Researcher: The target is the dinitrogenase iron-molybdenum cofactor biosynthesis protein from Candidatus Verstraetearchaeota, possibly one domain of it: MKLAIVTDDGVNVSKHFGRAPYYLVVEVEGSSIKEKRLVPKLGHGQFHHGAHQQESRGPHMGSDQKHRAIINPISDCQVVICGGMGMGAYQSLILNGIRPIITNIDRAEEAIDAYLNGRIEDHPELIH
The starting binder is a nanobody of 126 residues: QVQLVESGGGLVQAGDSLRLSCAASGRSVRFYDMGWFRQALGKEREFVAVIDRFRGETYYTDSVKGRFTISRDNAKNTVYLQMNSLKPEDTAVYYCARTNIYRPDIQSEADIYKYWGQGTQVTVSS

Predicted complex (target, then binder):
Amino acid sequence: MKLAIVTDDGVNVSKHFGRAPYYLVVEVEGSSIKEKRLVPKLGHGQFHHGAHQQESRGPHMGSDQKHRAIINPISDCQVVICGGMGMGAYQSLILNGIRPIITNIDRAEEAIDAYLNGRIEDHPELIH
Amino acid sequence: QVQLVESGGGLVQAGDSLRLSCAASGRSVRFYDMGWFRQALGKEREFVAVIDRFRGETYYTDSVKGRFTISRDNAKNTVYLQMNSLKPEDTAVYYCARTNIYRPDIQSEADIYKYWGQGTQVTVSS
């Protein structure tokens, strides 16, 4: 199975799902880590936020389109761990079959260990 | 502040049905795994049923499968246990519980549940 940690630097859990530039993707067999790799993630700065698309005269890119583009690189992951996200991103992950876990753990390695030991806590109050 | 308040218990005869309710305060039940546990006199608390927050999947202990149904109503912030074909061995105090811990293999373990109701008595006479 695979889990993804949303991160700015490969070391720390990001508190900002939409802005973070990376997923740390961890492949797990049982409770053993088989592989970790840093995967580029689309962030807010990589989307058009207005009518500046060559063919667009309409409103900003919708949050559903943005979330699908952000989620696509981890579509084979069962779990995503982040320190915070918007309700729209949270719901989009669930709709795409990816379990969101919102953690107050700062270090990615500690969050992975908490997940593998079966004691990671979810903090839905950190949804913004 | 999370409060879980069970209701709907009572004295019934074997073969009767009851519906238990668990009214939750605070954040919506949709964000948590919600479970029912029971404790008969002189016994340890045992798992009955759980509804998963992710996709609403349900799991039951073997002795209640086909007779009990857990459900939720997110608009009312309430979880239900429909109990059909009640037996004397179903006599217990029934507890609603909530967890924010993710453990895919052991949602039936009471020790991951941090918040508990006060319980409602169900007594099934023969």
Where does the nanobody sit?

Modeller: On a surface built from a helix (Met87, Tyr90, Gln91, Ile94), strand residues Arg99 to Ile101, the loop from Gly118 to His123, and Pro124 and Glu125 near the chain's end. Numbering is sequential along each chain, not an antibody scheme. All of this is computed: the structures and every verdict on binding come from a model, and none has been measured.

Researcher: Which binder residues make the contacts at the start?

Modeller: In CDR1, Arg27, Phe31 and Tyr32 gather around the target's Pro124, with Phe31 also reaching Met87, Tyr90 and Ile127. In CDR2, Asp52 pairs with Arg99, Arg53 with Asp122, and Phe54 lies against Ile94, Arg99 and Pro100. In CDR3, Asn100 and Tyr102 hydrogen-bond to the loop at Asp122 and Ile120, while Lys114 pairs with Glu121.

Researcher: Take a first design with two replacements in CDR1: arginine 27 to aspartate and tyrosine 32 to glutamine. The arginine rests on the target's Pro124 and Glu125, the tyrosine on Pro124. What happens?

Modeller: The pair is predicted to be severely harmful, so the starting design remains the running best. The model no longer finds a placement it trusts, which leaves no new contacts to read. One likely factor is charge, since aspartate 27 would face the acidic Glu125, but the two replacements can't be separated here.

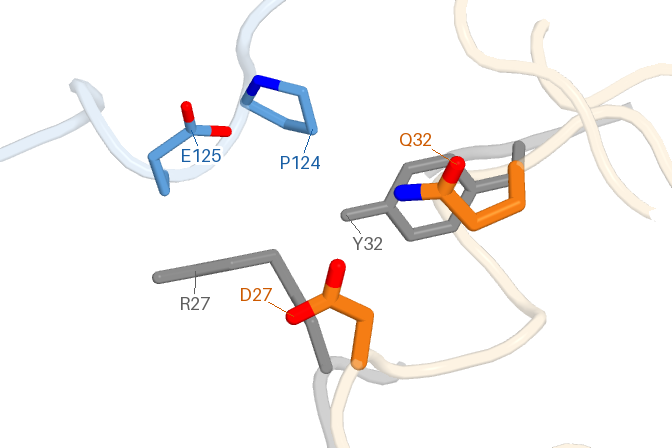
Binder arginine 27 to aspartate and tyrosine 32 to glutamine, near target Pro124 and Glu125; old side chains are gray, new ones orange and target residues blue. These views use one predicted model apiece and draw its polar contacts as dashes; the discussion ignores those that don't recur across predictions.

Researcher: The next design joins arginine 30 to glutamate, in CDR1, with aspartate 111 to glutamate, late in CDR3. Arginine 30 only grazes the target's Met87 and Gln91, and aspartate 111 has no lasting contact. Does the complex tolerate that?

Modeller: It is expected to hurt badly, and the running best is unchanged. Again the model can't place the binder with confidence. Reversing the charge at 30 is the more drastic change, as position 111 stays acidic, but that is only a suspicion while the two travel together.

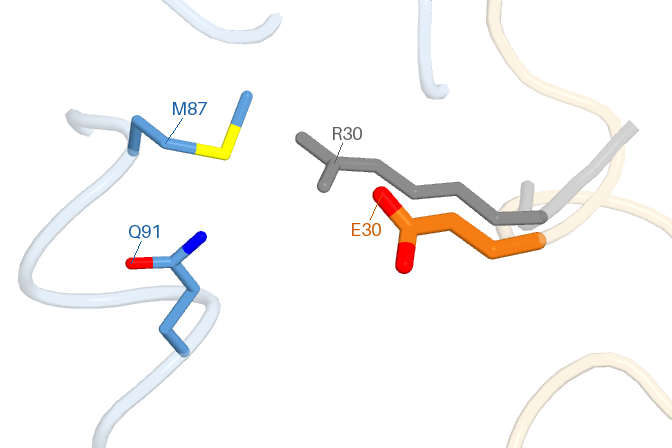
Binder arginine 30 to glutamate, near target Met87 and Gln91.

Researcher: Now CDR2, with arginine 55 to tyrosine. The arginine lies loosely along the target's Ile94, Leu95, Asn96 and Gly97.

Modeller: This one is predicted to stabilize the complex by a large margin, and it becomes the running best. The side chain of tyrosine 55 hydrogen-bonds to the backbone of Ile94 and lies against Ile94 and Arg99. Next door, Phe54 shifts from Gly97 and Ile98 toward Ile101, and the Asp52 pairing with Arg99 disappears. The likely reason is that an aromatic ring with a polar tip suits this spot better than a loosely held charge, enough to outweigh the lost salt bridge.

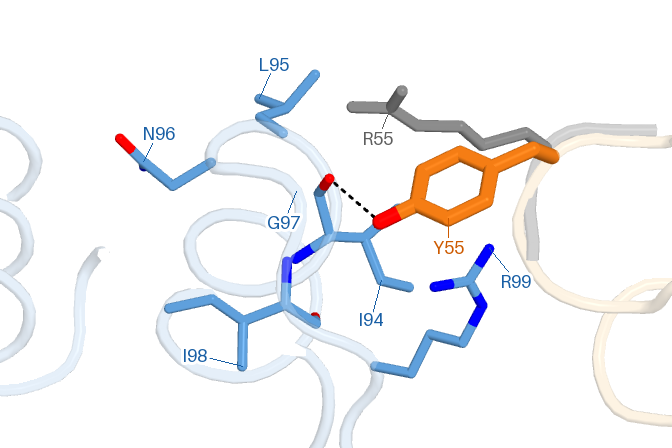
Binder arginine 55 to tyrosine, near target Ile94, Leu95, Asn96, Gly97, Ile98 and Arg99.

Researcher: With tyrosine 55 in place, consider two CDR3 replacements: proline 104 to aspartate and glutamine 107 to asparagine. Proline 104 merely brushes the target's Tyr115, and glutamine 107 touches nothing steadily.

Modeller: Together they are predicted to be helpful, by a clear but smaller step, and both are carried forward. Aspartate 104 hydrogen-bonds to Tyr115 and rests against it, whereas asparagine 107 still has no steady contact. A polar side chain that can bond to the tyrosine is a plausible reason, though the pair was never split, so position 107 may contribute too.

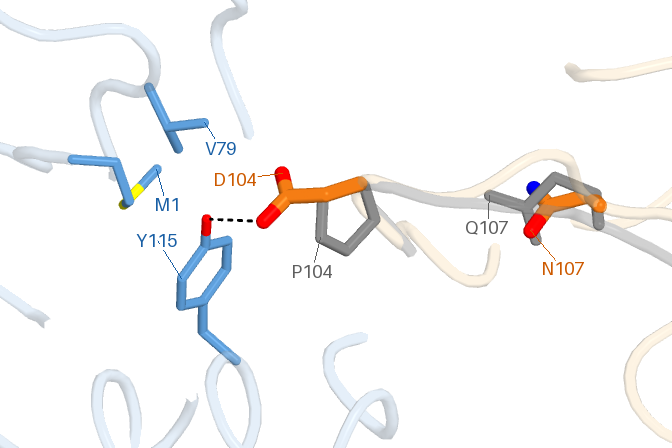
Binder proline 104 to aspartate and glutamine 107 to asparagine, near target Met1, Val79 and Tyr115.

Researcher: What about aspartate 111 to glutamate by itself? The aspartate has no steady partner on the target.

Modeller: That is predicted to be harmless, with about the same result, so the running best keeps aspartate. Glutamate 111 finds no steady partner either. Charge is preserved and nothing at the interface depends on it, which shifts suspicion for the earlier failed pair toward glutamate 30, although the background has changed since then.

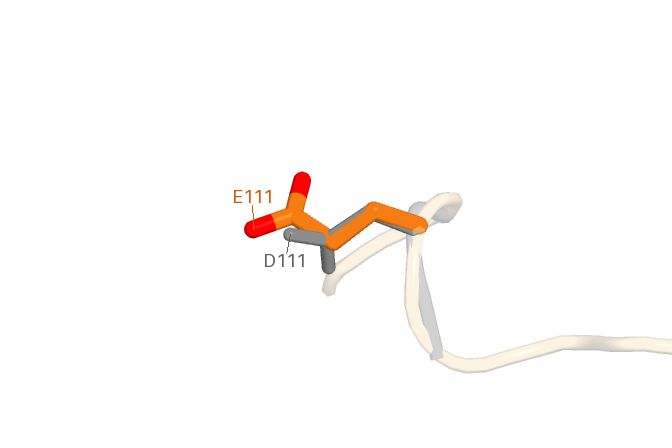
Binder aspartate 111 to glutamate, with no target residue close enough to be drawn.

Researcher: Asparagine 100 to tyrosine, then. In CDR3, the asparagine bonds to the backbone of the target's Asp122 through both its own backbone and its side chain.

Modeller: The larger residue is expected to hurt, plainly though not drastically, and asparagine stays. Tyrosine 100 keeps the backbone-to-backbone bond and lies on Glu121, but the side-chain bond to Asp122 is gone. Ile101 also loses its contact with Glu121, while Arg27 gains a bond to the backbone of Pro124. A small polar side chain probably fits this loop better than a bulky ring.

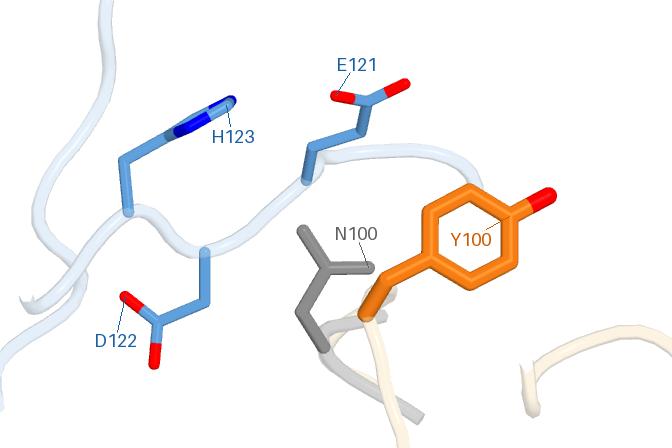
Binder asparagine 100 to tyrosine, near target Glu121, Asp122 and His123.

Researcher: One position along, isoleucine 101 to tyrosine. The isoleucine packs against the target's Arg119 and Glu121.

Modeller: That replacement is predicted to destabilize the complex, again by a plain margin, and isoleucine is retained. Tyrosine 101 covers the same two residues, so its own contacts don't explain the loss. What does change is next door, where the side chain of Asn100 lets go of the Asp122 backbone. The extra bulk may be disturbing that neighbour.

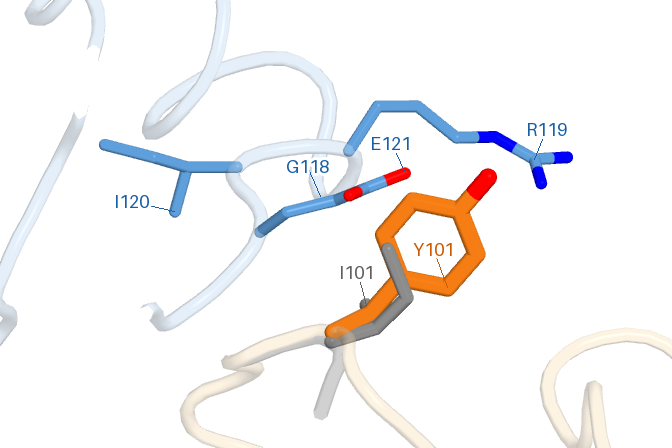
Binder isoleucine 101 to tyrosine, near target Gly118, Arg119, Ile120 and Glu121.

Researcher: Back in CDR1, try tyrosine 32 to lysine. The tyrosine lies on the target's Pro124.

Modeller: It is predicted to be very harmful, and the running best stands. Lysine 32 still touches Pro124 and even gains a side-chain bond to the backbone of Asp122. Meanwhile Phe31 loses Ile127, and Asn100 loses its side-chain bond to Asp122. A flexible charged chain is probably a poor substitute for a flat ring against proline.

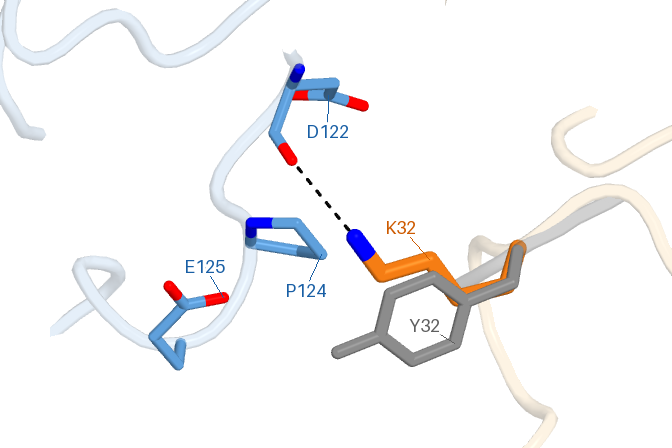
Binder tyrosine 32 to lysine, near target Asp122, Pro124 and Glu125.

Researcher: In CDR2, how does phenylalanine 54 to isoleucine fare? The phenylalanine is set against the target's Ile94, Arg99 and Pro100.

Modeller: It is expected to hurt a great deal, so phenylalanine stays. Isoleucine 54 keeps Ile94 and Arg99 but gives up Pro100, and Tyr55 loses its bond to the Ile94 backbone. The salt bridge from Asp52 to Arg99 returns without rescuing the design. Isoleucine is just as greasy but smaller and not aromatic, so the ring itself seems to matter.

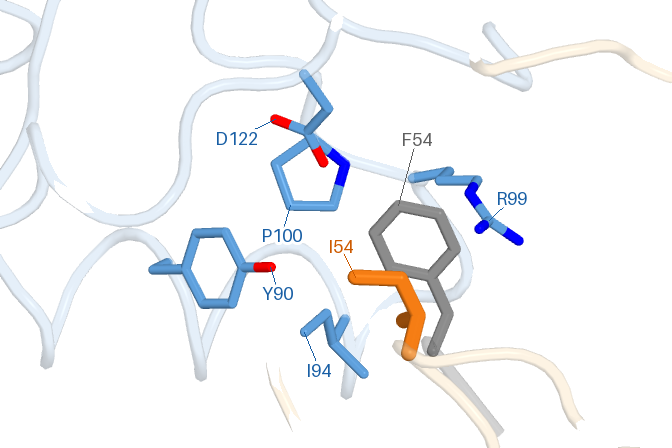
Binder phenylalanine 54 to isoleucine, near target Tyr90, Ile94, Arg99, Pro100 and Asp122.

Researcher: And arginine 53 to phenylalanine? That arginine forms a salt bridge with the target's Asp122.

Modeller: Predicted to destabilize the complex severely; the arginine is kept. No trustworthy placement emerges, so there are no replacement contacts to describe. The simplest inference is that a neutral ring can't answer the negative charge of Asp122.

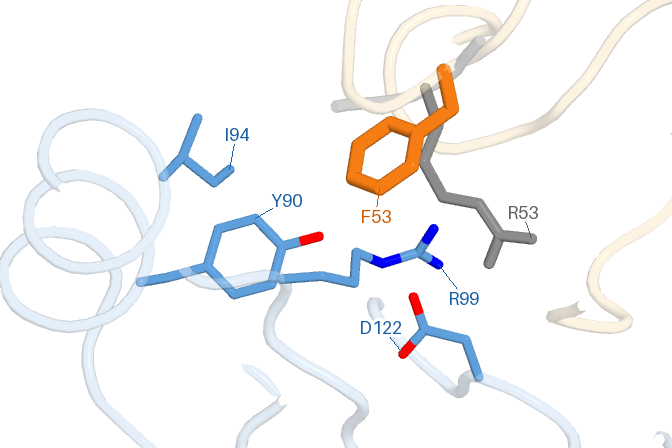
Binder arginine 53 to phenylalanine, near target Tyr90, Ile94, Arg99 and Asp122.

Researcher: The next design pairs phenylalanine 54 to leucine with aspartate 104 to isoleucine. The first residue contacts the target's Ile94, Arg99 and Pro100; the second hydrogen-bonds to Tyr115.

Modeller: Both together are predicted to be highly harmful, and neither is adopted. The model again loses confidence in where the binder sits. Leucine lacks the ring and isoleucine can't make the hydrogen bond, so either could be responsible.

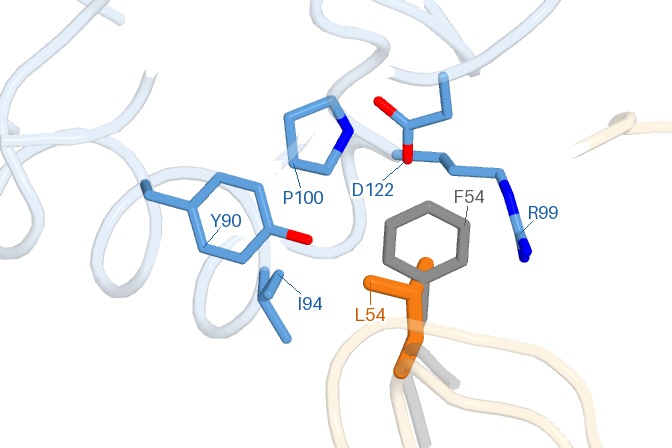
Binder phenylalanine 54 to leucine, near target Tyr90, Ile94, Arg99, Pro100 and Asp122.

Researcher: Consider another pair, in CDR3: tyrosine 102 to glutamate and aspartate 104 to arginine. Tyrosine 102 packs among the target's Val79, Arg99, Ile101, Tyr115 and Ile120, with a backbone bond to Ile120. Aspartate 104 has its bond to Tyr115.

Modeller: This design is expected to hurt badly, and the running best doesn't move. Yet new contacts are plentiful. Glutamate 102 pairs with Arg99 and keeps the backbone bond, while arginine 104 bonds to the backbone of Gly30 and Leu116. Tyr55 moves its bond from Ile94 to Gly97 and Ile98. Putting a charge where a ring met a largely greasy patch is a likely cost, though the share of each replacement is unknown.

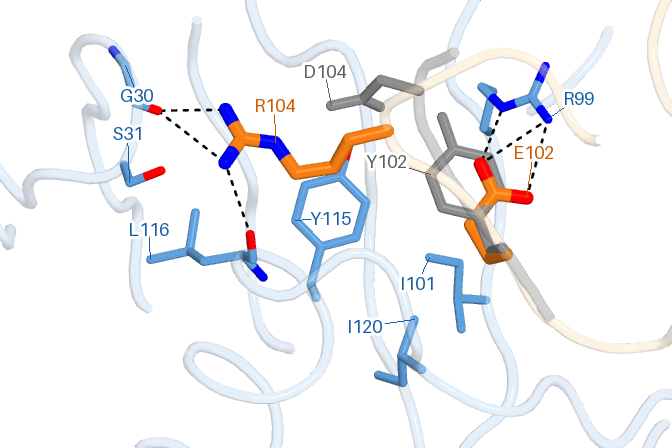
Binder tyrosine 102 to glutamate and aspartate 104 to arginine, near target Gly30, Ser31, Arg99, Ile101, Tyr115, Leu116 and Ile120.

Researcher: Phenylalanine 54 to alanine removes most of the side chain that meets Ile94, Arg99 and Pro100. What is the verdict?

Modeller: Strongly harmful, by prediction, so phenylalanine remains. Alanine 54 reaches only Arg99. The Asp52 salt bridge to Arg99 reappears, again without compensating, while Tyr102 loses Ile120 and Asp104 no longer rests on Tyr115. The lost size and ring probably leave this patch poorly filled.

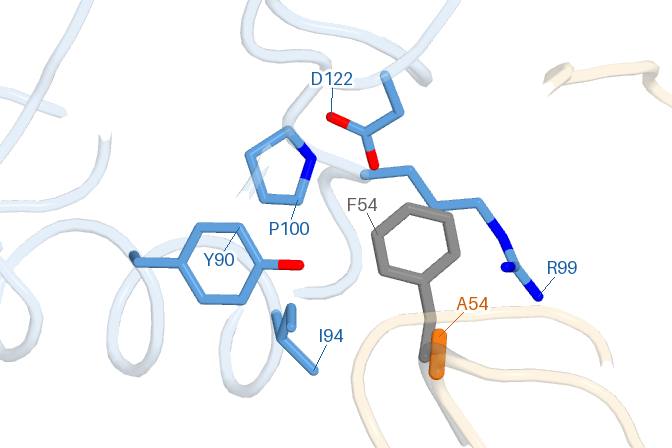
Binder phenylalanine 54 to alanine, near target Tyr90, Ile94, Arg99, Pro100 and Asp122.

Researcher: Isoleucine 106 to proline comes next, in a part of CDR3 with no steady hold on the target.

Modeller: It is predicted to be helpful, by a clear margin, and proline 106 joins the running best. It makes no steady contact either, so contacts don't explain the gain. Proline does restrict a chain's flexibility, and a steadier loop is one possibility.

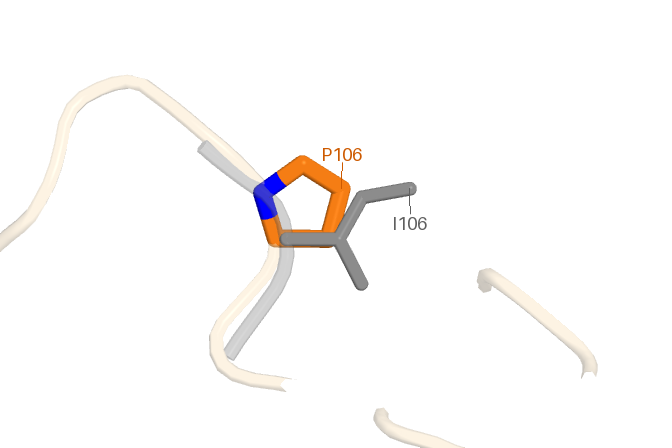
Binder isoleucine 106 to proline, with no target residue close enough to be drawn.

Researcher: Does arginine 53 to histidine do any better at the Asp122 salt bridge?

Modeller: No, it is predicted to destabilize the complex greatly, and arginine stays. Histidine 53 only skims Arg99, and the salt bridge is gone. In CDR1, Arg27 loses Pro124, and Phe31 loses Met87 and Ile127. Histidine is shorter and often uncharged, so it is probably a weak partner for Asp122.

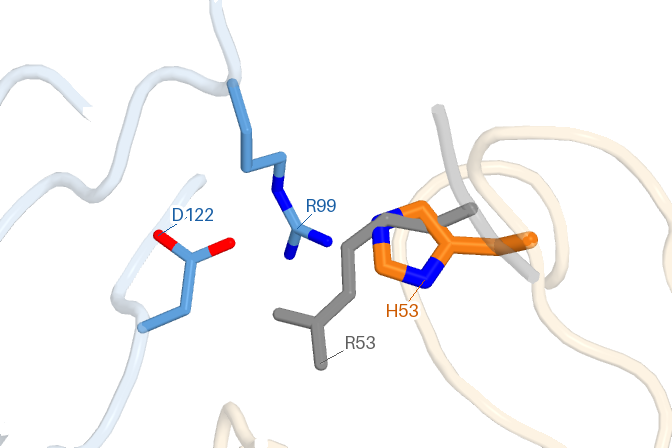
Binder arginine 53 to histidine, near target Arg99 and Asp122.

Researcher: Then aspartate 111 to asparagine. In the current running best, the aspartate does have a partner, a salt bridge with the target's Arg119.

Modeller: Even so, the replacement is predicted to be harmless, with no real change, and aspartate is kept. Asparagine 111 has no steady contact. Losing the charge removes the salt bridge at little cost, so that pairing probably contributes little.

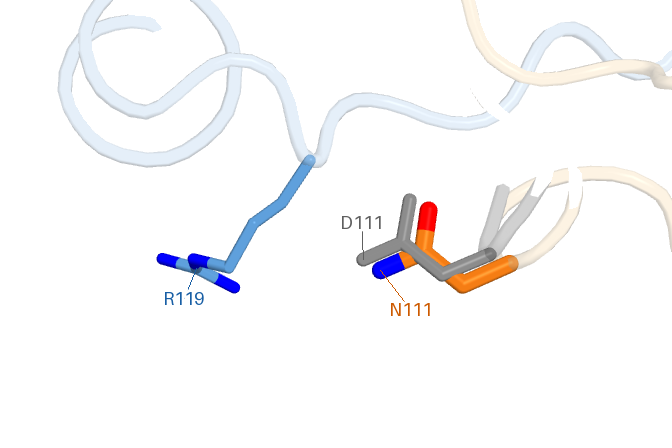
Binder aspartate 111 to asparagine, near target Arg119.

Researcher: Which design stands as the overall best?

Modeller: The one carrying tyrosine 55, aspartate 104, proline 106 and asparagine 107, which is predicted to be far better than the start: QVQLVESGGGLVQAGDSLRLSCAASGRSVRFYDMGWFRQALGKEREFVAVIDRFYGETYYTDSVKGRFTISRDNAKNTVYLQMNSLKPEDTAVYYCARTNIYRDDPNSEADIYKYWGQGTQVTVSS

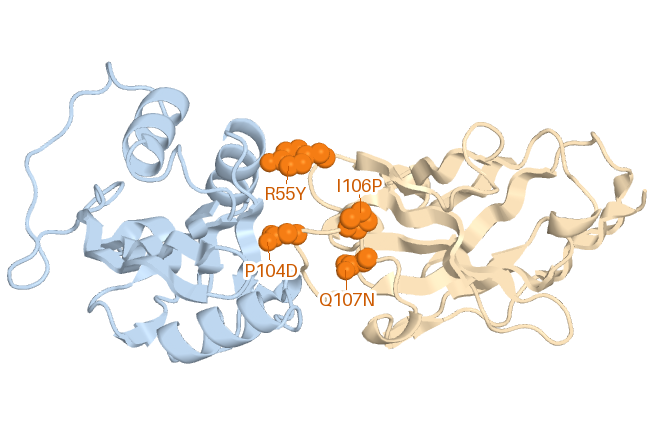
The whole final complex, with the target pale blue, the binder pale orange and the side chains that differ from the start shown as orange spheres.

Researcher: So what does this target want from a binder?

Modeller: The predictions favor aromatic rings in CDR2. Position 54 wants phenylalanine against Ile94, Arg99 and Pro100: isoleucine and alanine each fail alone, and leucine fails in a pair. Position 55 favors tyrosine over arginine. Between the rings and the loop, position 53 should keep arginine for Asp122, since neither phenylalanine nor histidine replaces it.

Researcher: And the other two loops?

Modeller: In CDR1, keep tyrosine 32 on Pro124; lysine fails there alone, and glutamine fails alongside aspartate 27. Acidic residues at 27 and 30 look risky, though both were seen only in pairs. In CDR3, asparagine 100 and isoleucine 101 are favored over bulkier tyrosine. Tyrosine 102 and aspartate 104 look worth keeping, with less certainty because their replacements came in combination. Proline 106 is favored for reasons the contacts don't show, and position 111 is tolerant. The broader caution is that a new salt bridge or hydrogen bond doesn't make up for a lost ring at 54 or 32.